# Side-chain substitutions in a minibinder against a DUF736 protein

The target was a DUF736 domain-containing protein from Pseudomonadota. Its binding site consisted of largely hydrophobic strand residues and adjoining loops, together with several charged side chains.

Target sequence: MICGNFTTTDHGFSGEIRFFGKREQVVLLPIEGQDNEKAPHFRIVAADDERIEFGAAWRKTSKEKRDYISFKLNPVVAQPVYLRLFESETVAGEYELLAS

The starting design was a helical minibinder of 85 residues.

Starting sequence: NNSIFSDRELYIMWFKLAVQVAVFIDKVTKELKEGLSEEDREKHRKMIDQTVANIDYLLRYIESQDRKRTLRRAKRELEALRRRL

Computed backbone of the complex, before any changes:
Amino acid sequence: MICGNFTTTDHGFSGEIRFFGKREQVVLLPIEGQDNEKAPHFRIVAADDERIEFGAAWRKTSKEKRDYISFKLNPVVAQPVYLRLFESETVAGEYELLAS
Amino acid sequence: NNSIFSDRELYIMWFKLAVQVAVFIDKVTKELKEGLSEEDREKHRKMIDQTVANIDYLLRYIESQDRKRTLRRAKRELEALRRRL
Repeated sequence: MICGNFTTTDHGFSGEIRFFGKREQVVLLPIEGQDNEKAPHFRIVAADDERIEFGAAWRKTSKEKRDYISFKLNPVVAQPVYLRLFESETVAGEYELLAS
Repeated sequence: NNSIFSDRELYIMWFKLAVQVAVFIDKVTKELKEGLSEEDREKHRKMIDQTVANIDYLLRYIESQDRKRTLRRAKRELEALRRRL
């Protein structure tokens, strides 16, 4: 299921996440100065207030050798939600957020 | 005042819960097409019941009618999924 769309910015990504008829504007802001290879590469924040943080994201490569961004949204109830952001196979520069 | 969440805290909770429910419904709907054991069905029923309780709890504090409407829709879709389990 595609649950969002993003485009690249100078230093990250900007787009929306969709659920139950809502479209919520979201930005991925880079995290700099980290020496830990496991540290996140981005903060997932509201587009209109970067102090509103929903989670973190990492650059990764799938088993099929496709690069993507792994979103981790910390849970309200149980387990974290993981989503994957891939470049569209049909529209260059457009990225699709997948529930998987 | 001691139990009142800030607007920012409520927004974060609302966003995370709504996304979690949407992803959960998609996942379980796909698993239903493949077939589920009774053990897995019961596990999902319990998860739905807990999630509905958390929706009802958050609805006590959210003031935005639009955000309330979103959670009520999420709750209805969870309940419909539960009936299929």

Target Phe19, Phe54, Leu73 and Val81 lay in strands, as did the charged Lys22 and Glu24, while loops supplied Phe20, Ile52, Val76 and Val77. The binder met this surface mainly through helix 1, with helix 2 reaching target Val77 and helix 3 lying against target Phe20.

All structures and rankings here were computational predictions, not measurements of binding. Each candidate carried one substitution and was compared with the parent sequence, meaning the highest-ranked design at that point.

## Tyr11→His

Histidine in place of binder Tyr11 ranked lower than the parent sequence. Both residues, projecting from helix 1, hydrogen-bonded to target Glu24 and lay against Ile52 and Phe54. Other contacts disappeared, however, including those of binder Trp14 with target Glu24 and binder Phe15 with target Val26. The smaller, more polar ring may have supported the surrounding packing less well.

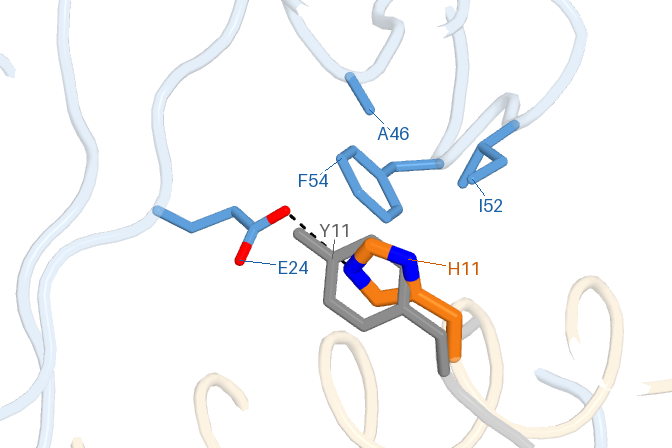
Tyr11→His, with the old side chain in gray, the new one in orange and target Glu24, Ala46, Ile52 and Phe54 in blue. These views use one predicted model apiece and draw its polar contacts as dashes; the text follows the consensus of the predictions, so the two can differ.

## Ala18→Lys

The calculation strongly disfavored Ala18→Lys in helix 1. The alanine had rested against target Phe19, whereas the lysine candidate could not be placed reliably on the target. The cost of burying a charge beside an aromatic ring was a plausible cause.

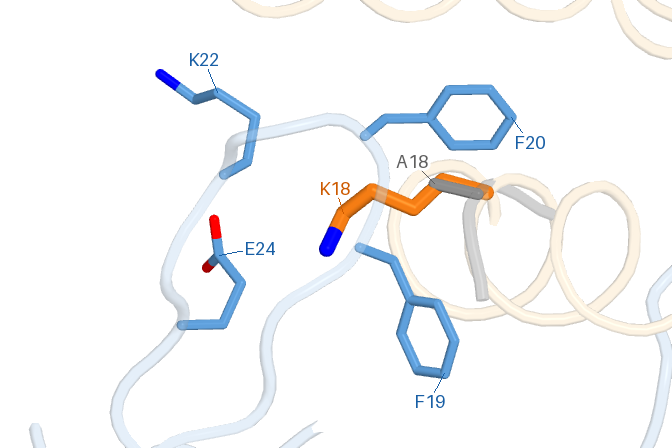
Ala18→Lys beside target Phe19, Phe20, Lys22 and Glu24.

## Arg8→Trp

With Arg8→Trp, the design ranked lower. The arginine, early in helix 1, had formed a salt bridge with target Asp49 and touched Arg51 and Ile52; tryptophan retained only the Ile52 contact. Losing the ion pair and some packing apparently outweighed any relief of repulsion from the positively charged target Arg51.

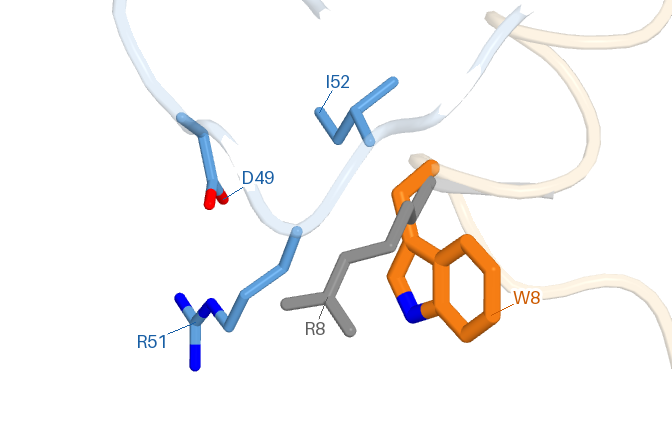
Arg8→Trp with target Asp49, Arg51 and Ile52.

## Ala74→Val

The Ala74→Val candidate ranked far below the parent sequence. Valine touched target Phe20 from helix 3, as alanine had, but binder Thr70, one turn away, lost contact with target Phe19 and Phe20. A branched side chain may have been too bulky for this close approach, and valine also generally suits a helix less well than alanine.

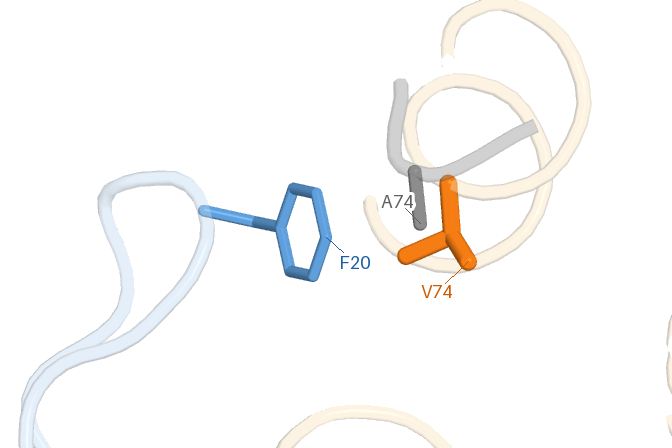
Ala74→Val next to target Phe20.

## Tyr11→Trp

Replacing binder Tyr11 with tryptophan was heavily disfavored. Tyrosine had combined a hydrogen bond to target Glu24 with packing against Ile52 and Phe54, and no dependable arrangement of the complex emerged with tryptophan. Taken with the histidine result, this suggested a position matched to the size and hydroxyl group of tyrosine, where aromatic character alone was insufficient.

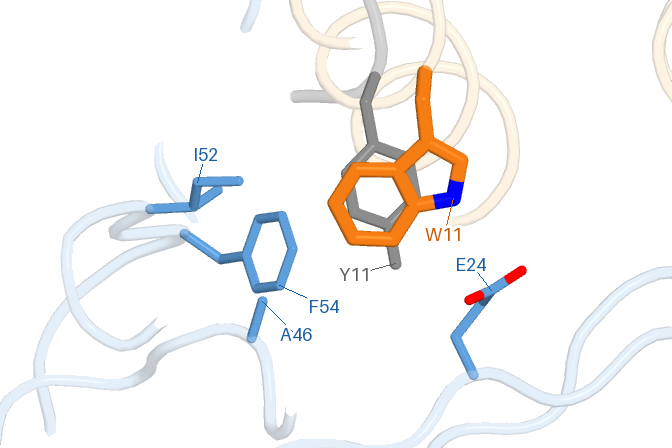
Tyr11→Trp among target Glu24, Ala46, Ile52 and Phe54.

## Trp14→Lys

Trp14→Lys lowered the ranking sharply. The tryptophan on helix 1 had spanned target Phe19, Lys22 and Glu24, but the placement of the lysine candidate was too uncertain to assign contacts. Although lysine could in principle pair with target Glu24, it probably could not replace the broad indole surface, and it risked repulsion from target Lys22.

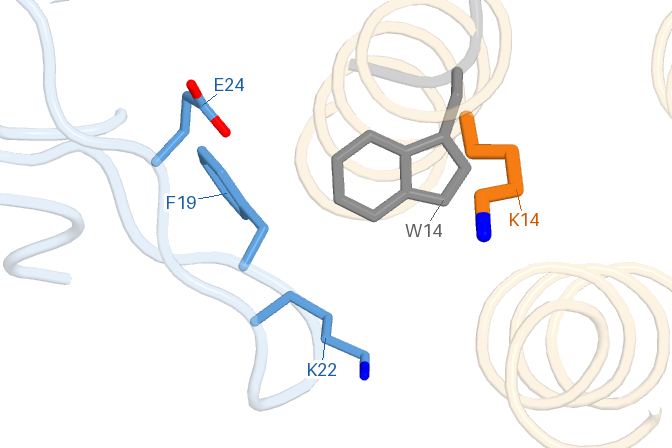
Trp14→Lys with target Phe19, Lys22 and Glu24.

## Ala18→Met

The calculation favored Ala18→Met. Alanine had reached only target Phe19, whereas methionine lay against both Phe19 and Phe20, although binder Thr70 lost its contacts with those rings. Methionine is long and flexible like the lysine tried here, but uncharged, so it plausibly filled space beside the aromatic pair without the cost of burying a charge. This candidate became the parent sequence.

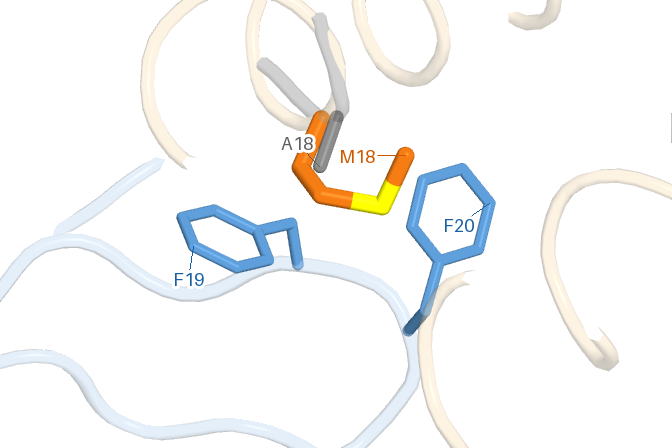
Ala18→Met beside target Phe19 and Phe20.

## Lys16→Asn

Asparagine in place of binder Lys16 ranked higher. In the parent sequence, the lysine on helix 1 had lain along target Phe54 and Asn74; asparagine instead hydrogen-bonded to the backbone of Phe54. Binder Leu17 also picked up target Val76, while binder Thr70 regained target Phe19 and Phe20 and left Lys22. A short, neutral amide may have let the helix settle more comfortably against the strand. The substitution was carried forward with Met18.

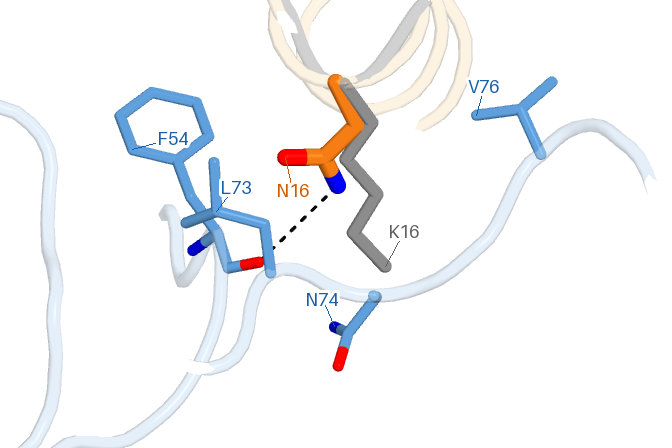
Lys16→Asn with target Phe54, Leu73, Asn74 and Val76.

## Glu77→Gly

The Glu77→Gly candidate was disfavored by the calculation. Glutamate had leaned on target Phe20 from helix 3, and glycine made no consistent contact with the target. The loss could have reflected the missing side chain, whose methylene groups can cover an aromatic ring, or the tendency of glycine to loosen helices.

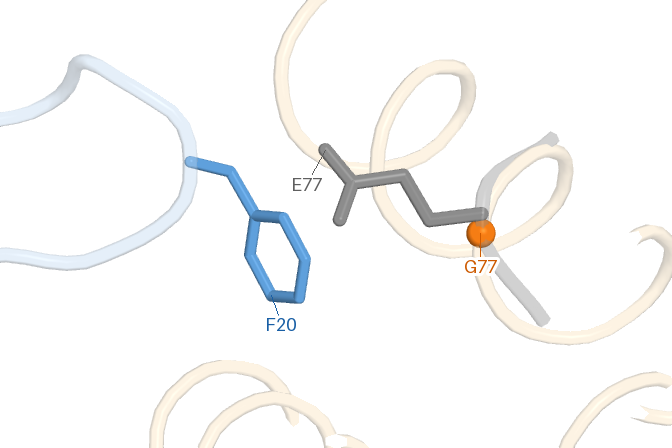
Glu77→Gly near target Phe20.

## Ile12→Val

Shortening binder Ile12 to valine gave a lower rank. Isoleucine on helix 1 had bridged target Ile52 and Phe54, while valine reached only Phe54. The extra carbon of isoleucine therefore seemed useful for covering this hydrophobic patch.

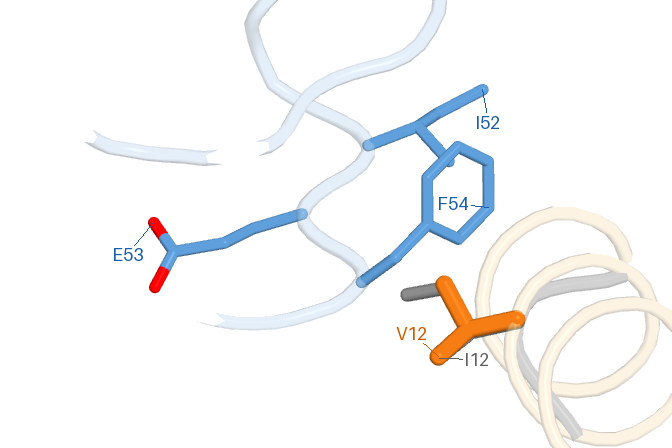
Ile12→Val with target Ile52, Glu53 and Phe54.

## Met13→Ile

Met13→Ile placed the design below the parent sequence. Both side chains merely grazed target Val76 from helix 1, so the interface contacts did not explain the difference.

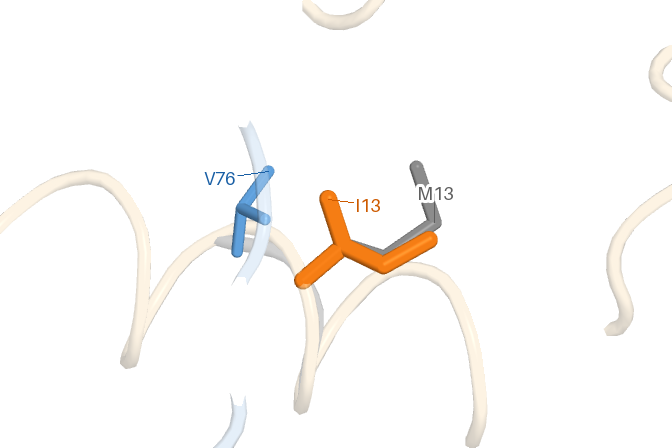
Met13→Ile near target Val76.

## Asn54→Val

With Asn54→Val in binder helix 2, the design ranked higher. Both residues touched target Val77, but valine offered a nonpolar surface in place of an amide, probably a better match for that hydrophobic loop residue. Elsewhere, binder Arg8 gained packing against target Arg51, binder Gln50 left target Val77, and binder Thr70 exchanged target Phe19 for Lys22. Val54 joined Asn16 and Met18 in the parent sequence.

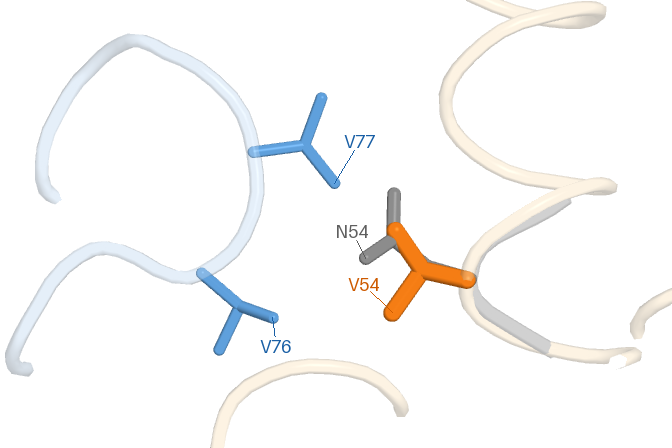
Asn54→Val beside target Val76 and Val77.

## Gln20→Ala

Gln20→Ala left the ranking essentially unchanged. The glutamine on helix 1 had hydrogen-bonded to the backbone of target Val77 and contacted Val77 and Val81. Alanine only brushed Val81, while binder Met47 gained a contact with target Ala78. Either the glutamine's interactions contributed little overall or the new packing offset their loss. The parent sequence kept Gln20.

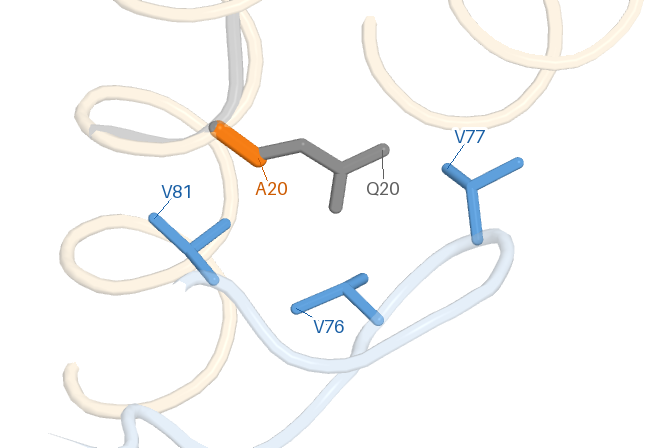
Gln20→Ala with target Val76, Val77 and Val81.

## Asn16→Arg

Exchanging binder Asn16 for arginine was disfavored. Arginine preserved the hydrogen bond to the backbone of target Phe54, but lay against Asn74 and gave up the packing on Phe54 that asparagine showed in this parent sequence. Binder Met47 gained a contact with target Ala78. Since lysine and arginine each ranked below asparagine, short length or lack of charge appeared to matter beyond the hydrogen bond itself.

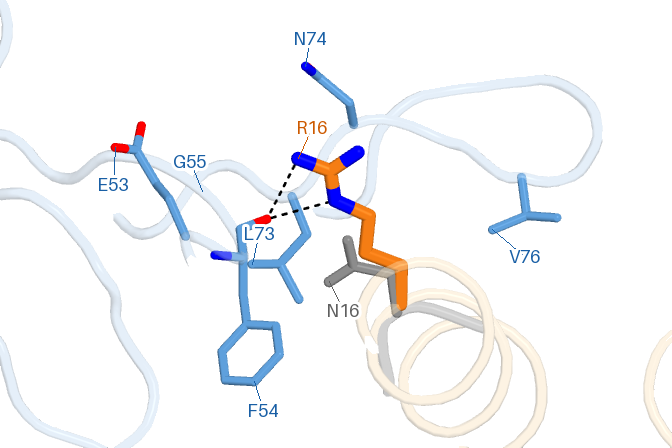
Asn16→Arg among target Glu53, Phe54, Gly55, Leu73, Asn74 and Val76.

## Met18→Phe

The Met18→Phe candidate ranked much lower. Phenylalanine still touched target Phe19 and Phe20, but binder Trp14 and Phe15 both lost target Phe19, and binder Asp26 lost target Met1. New contacts from binder Phe15, Ala22 and Val23 to target Leu73, Phe19 and Val81, respectively, evidently did not compensate. The rigid ring may have displaced its neighbors where flexible methionine had fitted among them.

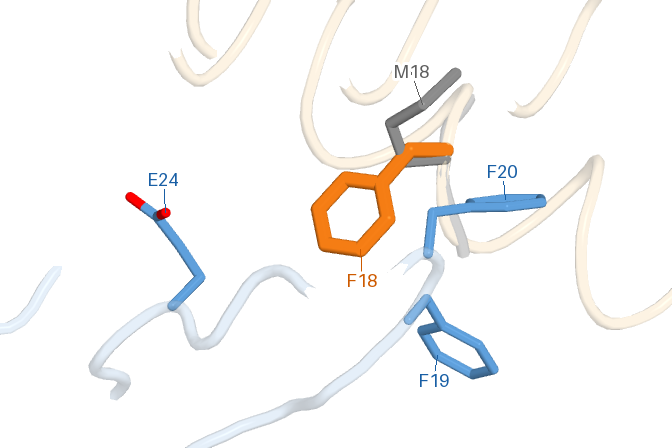
Met18→Phe with target Phe19, Phe20 and Glu24.

## Leu17→Phe

Phenylalanine in place of binder Leu17 was strongly disfavored by the calculation. Either residue contacted target Val76 from helix 1, and the differences lay elsewhere. Binder Gln20 lost its hydrogen bond to the target Val77 backbone, and binder Arg8 and Tyr11 lost packing against target Arg51 and Glu24, respectively. Gains included a hydrogen bond from binder Asn16 to the target Asn74 backbone and a salt bridge between binder Asp66 and target Lys22. Such scattered changes suggested that the larger ring shifted the seating of the binder, though none clearly accounted for the size of the drop.

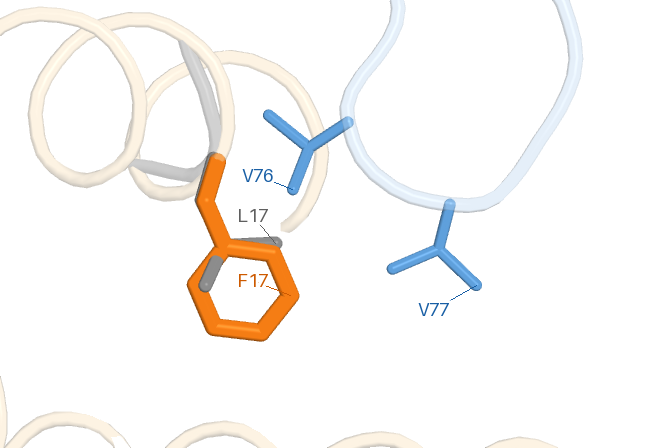
Leu17→Phe beside target Val76 and Val77.

## Gln20→Ile

Gln20→Ile ranked far lower than the parent sequence. Isoleucine contacted target Pro75, Val76 and Val81, giving up the glutamine's hydrogen bond and packing with Val77. Alanine had also lacked these without penalty, so their loss was an unlikely explanation by itself. More probably, branching close to the binder backbone crowded the target loop.

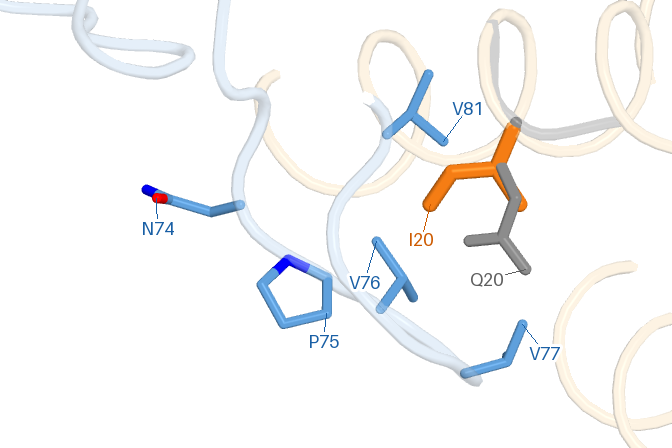
Gln20→Ile among target Asn74, Pro75, Val76, Val77 and Val81.

## Ala74→Lys

The calculation heavily disfavored Ala74→Lys. Alanine had sat against target Phe20, and with lysine the model gave no trustworthy binding geometry. Because uncharged valine had also ranked far lower here, limited room was the simplest inference, with charge a possible further burden.

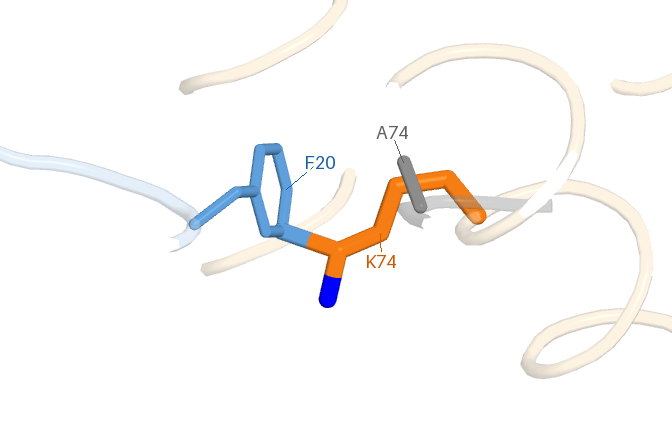
Ala74→Lys next to target Phe20.

## Lys16→Asn + Ala18→Met + Asn54→Val

The highest-ranked design overall carried Lys16→Asn + Ala18→Met + Asn54→Val. It ranked far above the starting design, and its interface was predicted with confidence.

Final sequence: NNSIFSDRELYIMWFNLMVQVAVFIDKVTKELKEGLSEEDREKHRKMIDQTVAVIDYLLRYIESQDRKRTLRRAKRELEALRRRL

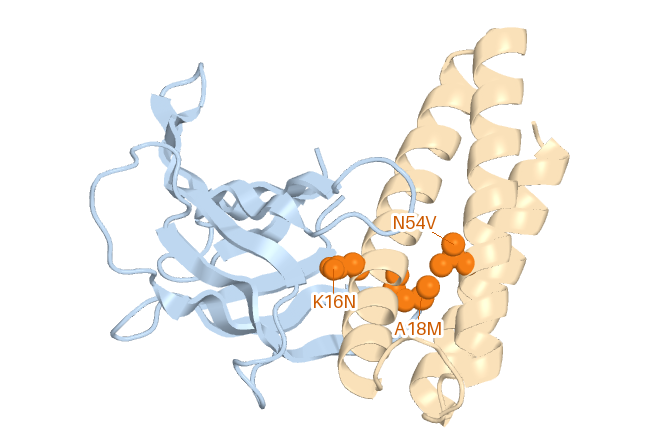
The whole final complex, with the target in pale blue, the binder in pale orange and the side chains of Lys16→Asn + Ala18→Met + Asn54→Val as orange spheres.

The predictions favored a binder whose first helix covered the target's hydrophobic strands with closely fitted side chains. Around target Phe19 and Phe20, this meant a broad tryptophan at binder position 14 and a flexible, nonpolar methionine at 18, backed on helix 3 by a small alanine at 74 and by glutamate over glycine at 77. Binder Phe15 and Val19 also lay on the strands, and binder Arg73 hydrogen-bonded to the target Phe20 backbone, but these positions were not varied.

Around target Ile52 and Phe54, the preferred binder residues were arginine at 8, tyrosine at 11 with its hydrogen bond to target Glu24, isoleucine at 12, and a short, neutral asparagine at 16 that could reach the target backbone. Along the target's Val76 and Val77 loop, the calculation favored leucine at binder position 17, nonpolar valine at 54 and, for unclear reasons, methionine at 13. Position 20 accepted either glutamine or alanine.

The predictions argued against lysine at binder positions 14, 18 and 74, long cationic residues at 16, and smaller side chains at 11 and 12. They also strongly disfavored larger rings at 11, 17 and 18 and β-branched residues at 20 and 74. Added hydrophobic surface was thus expected to help binding only where it fitted the available space.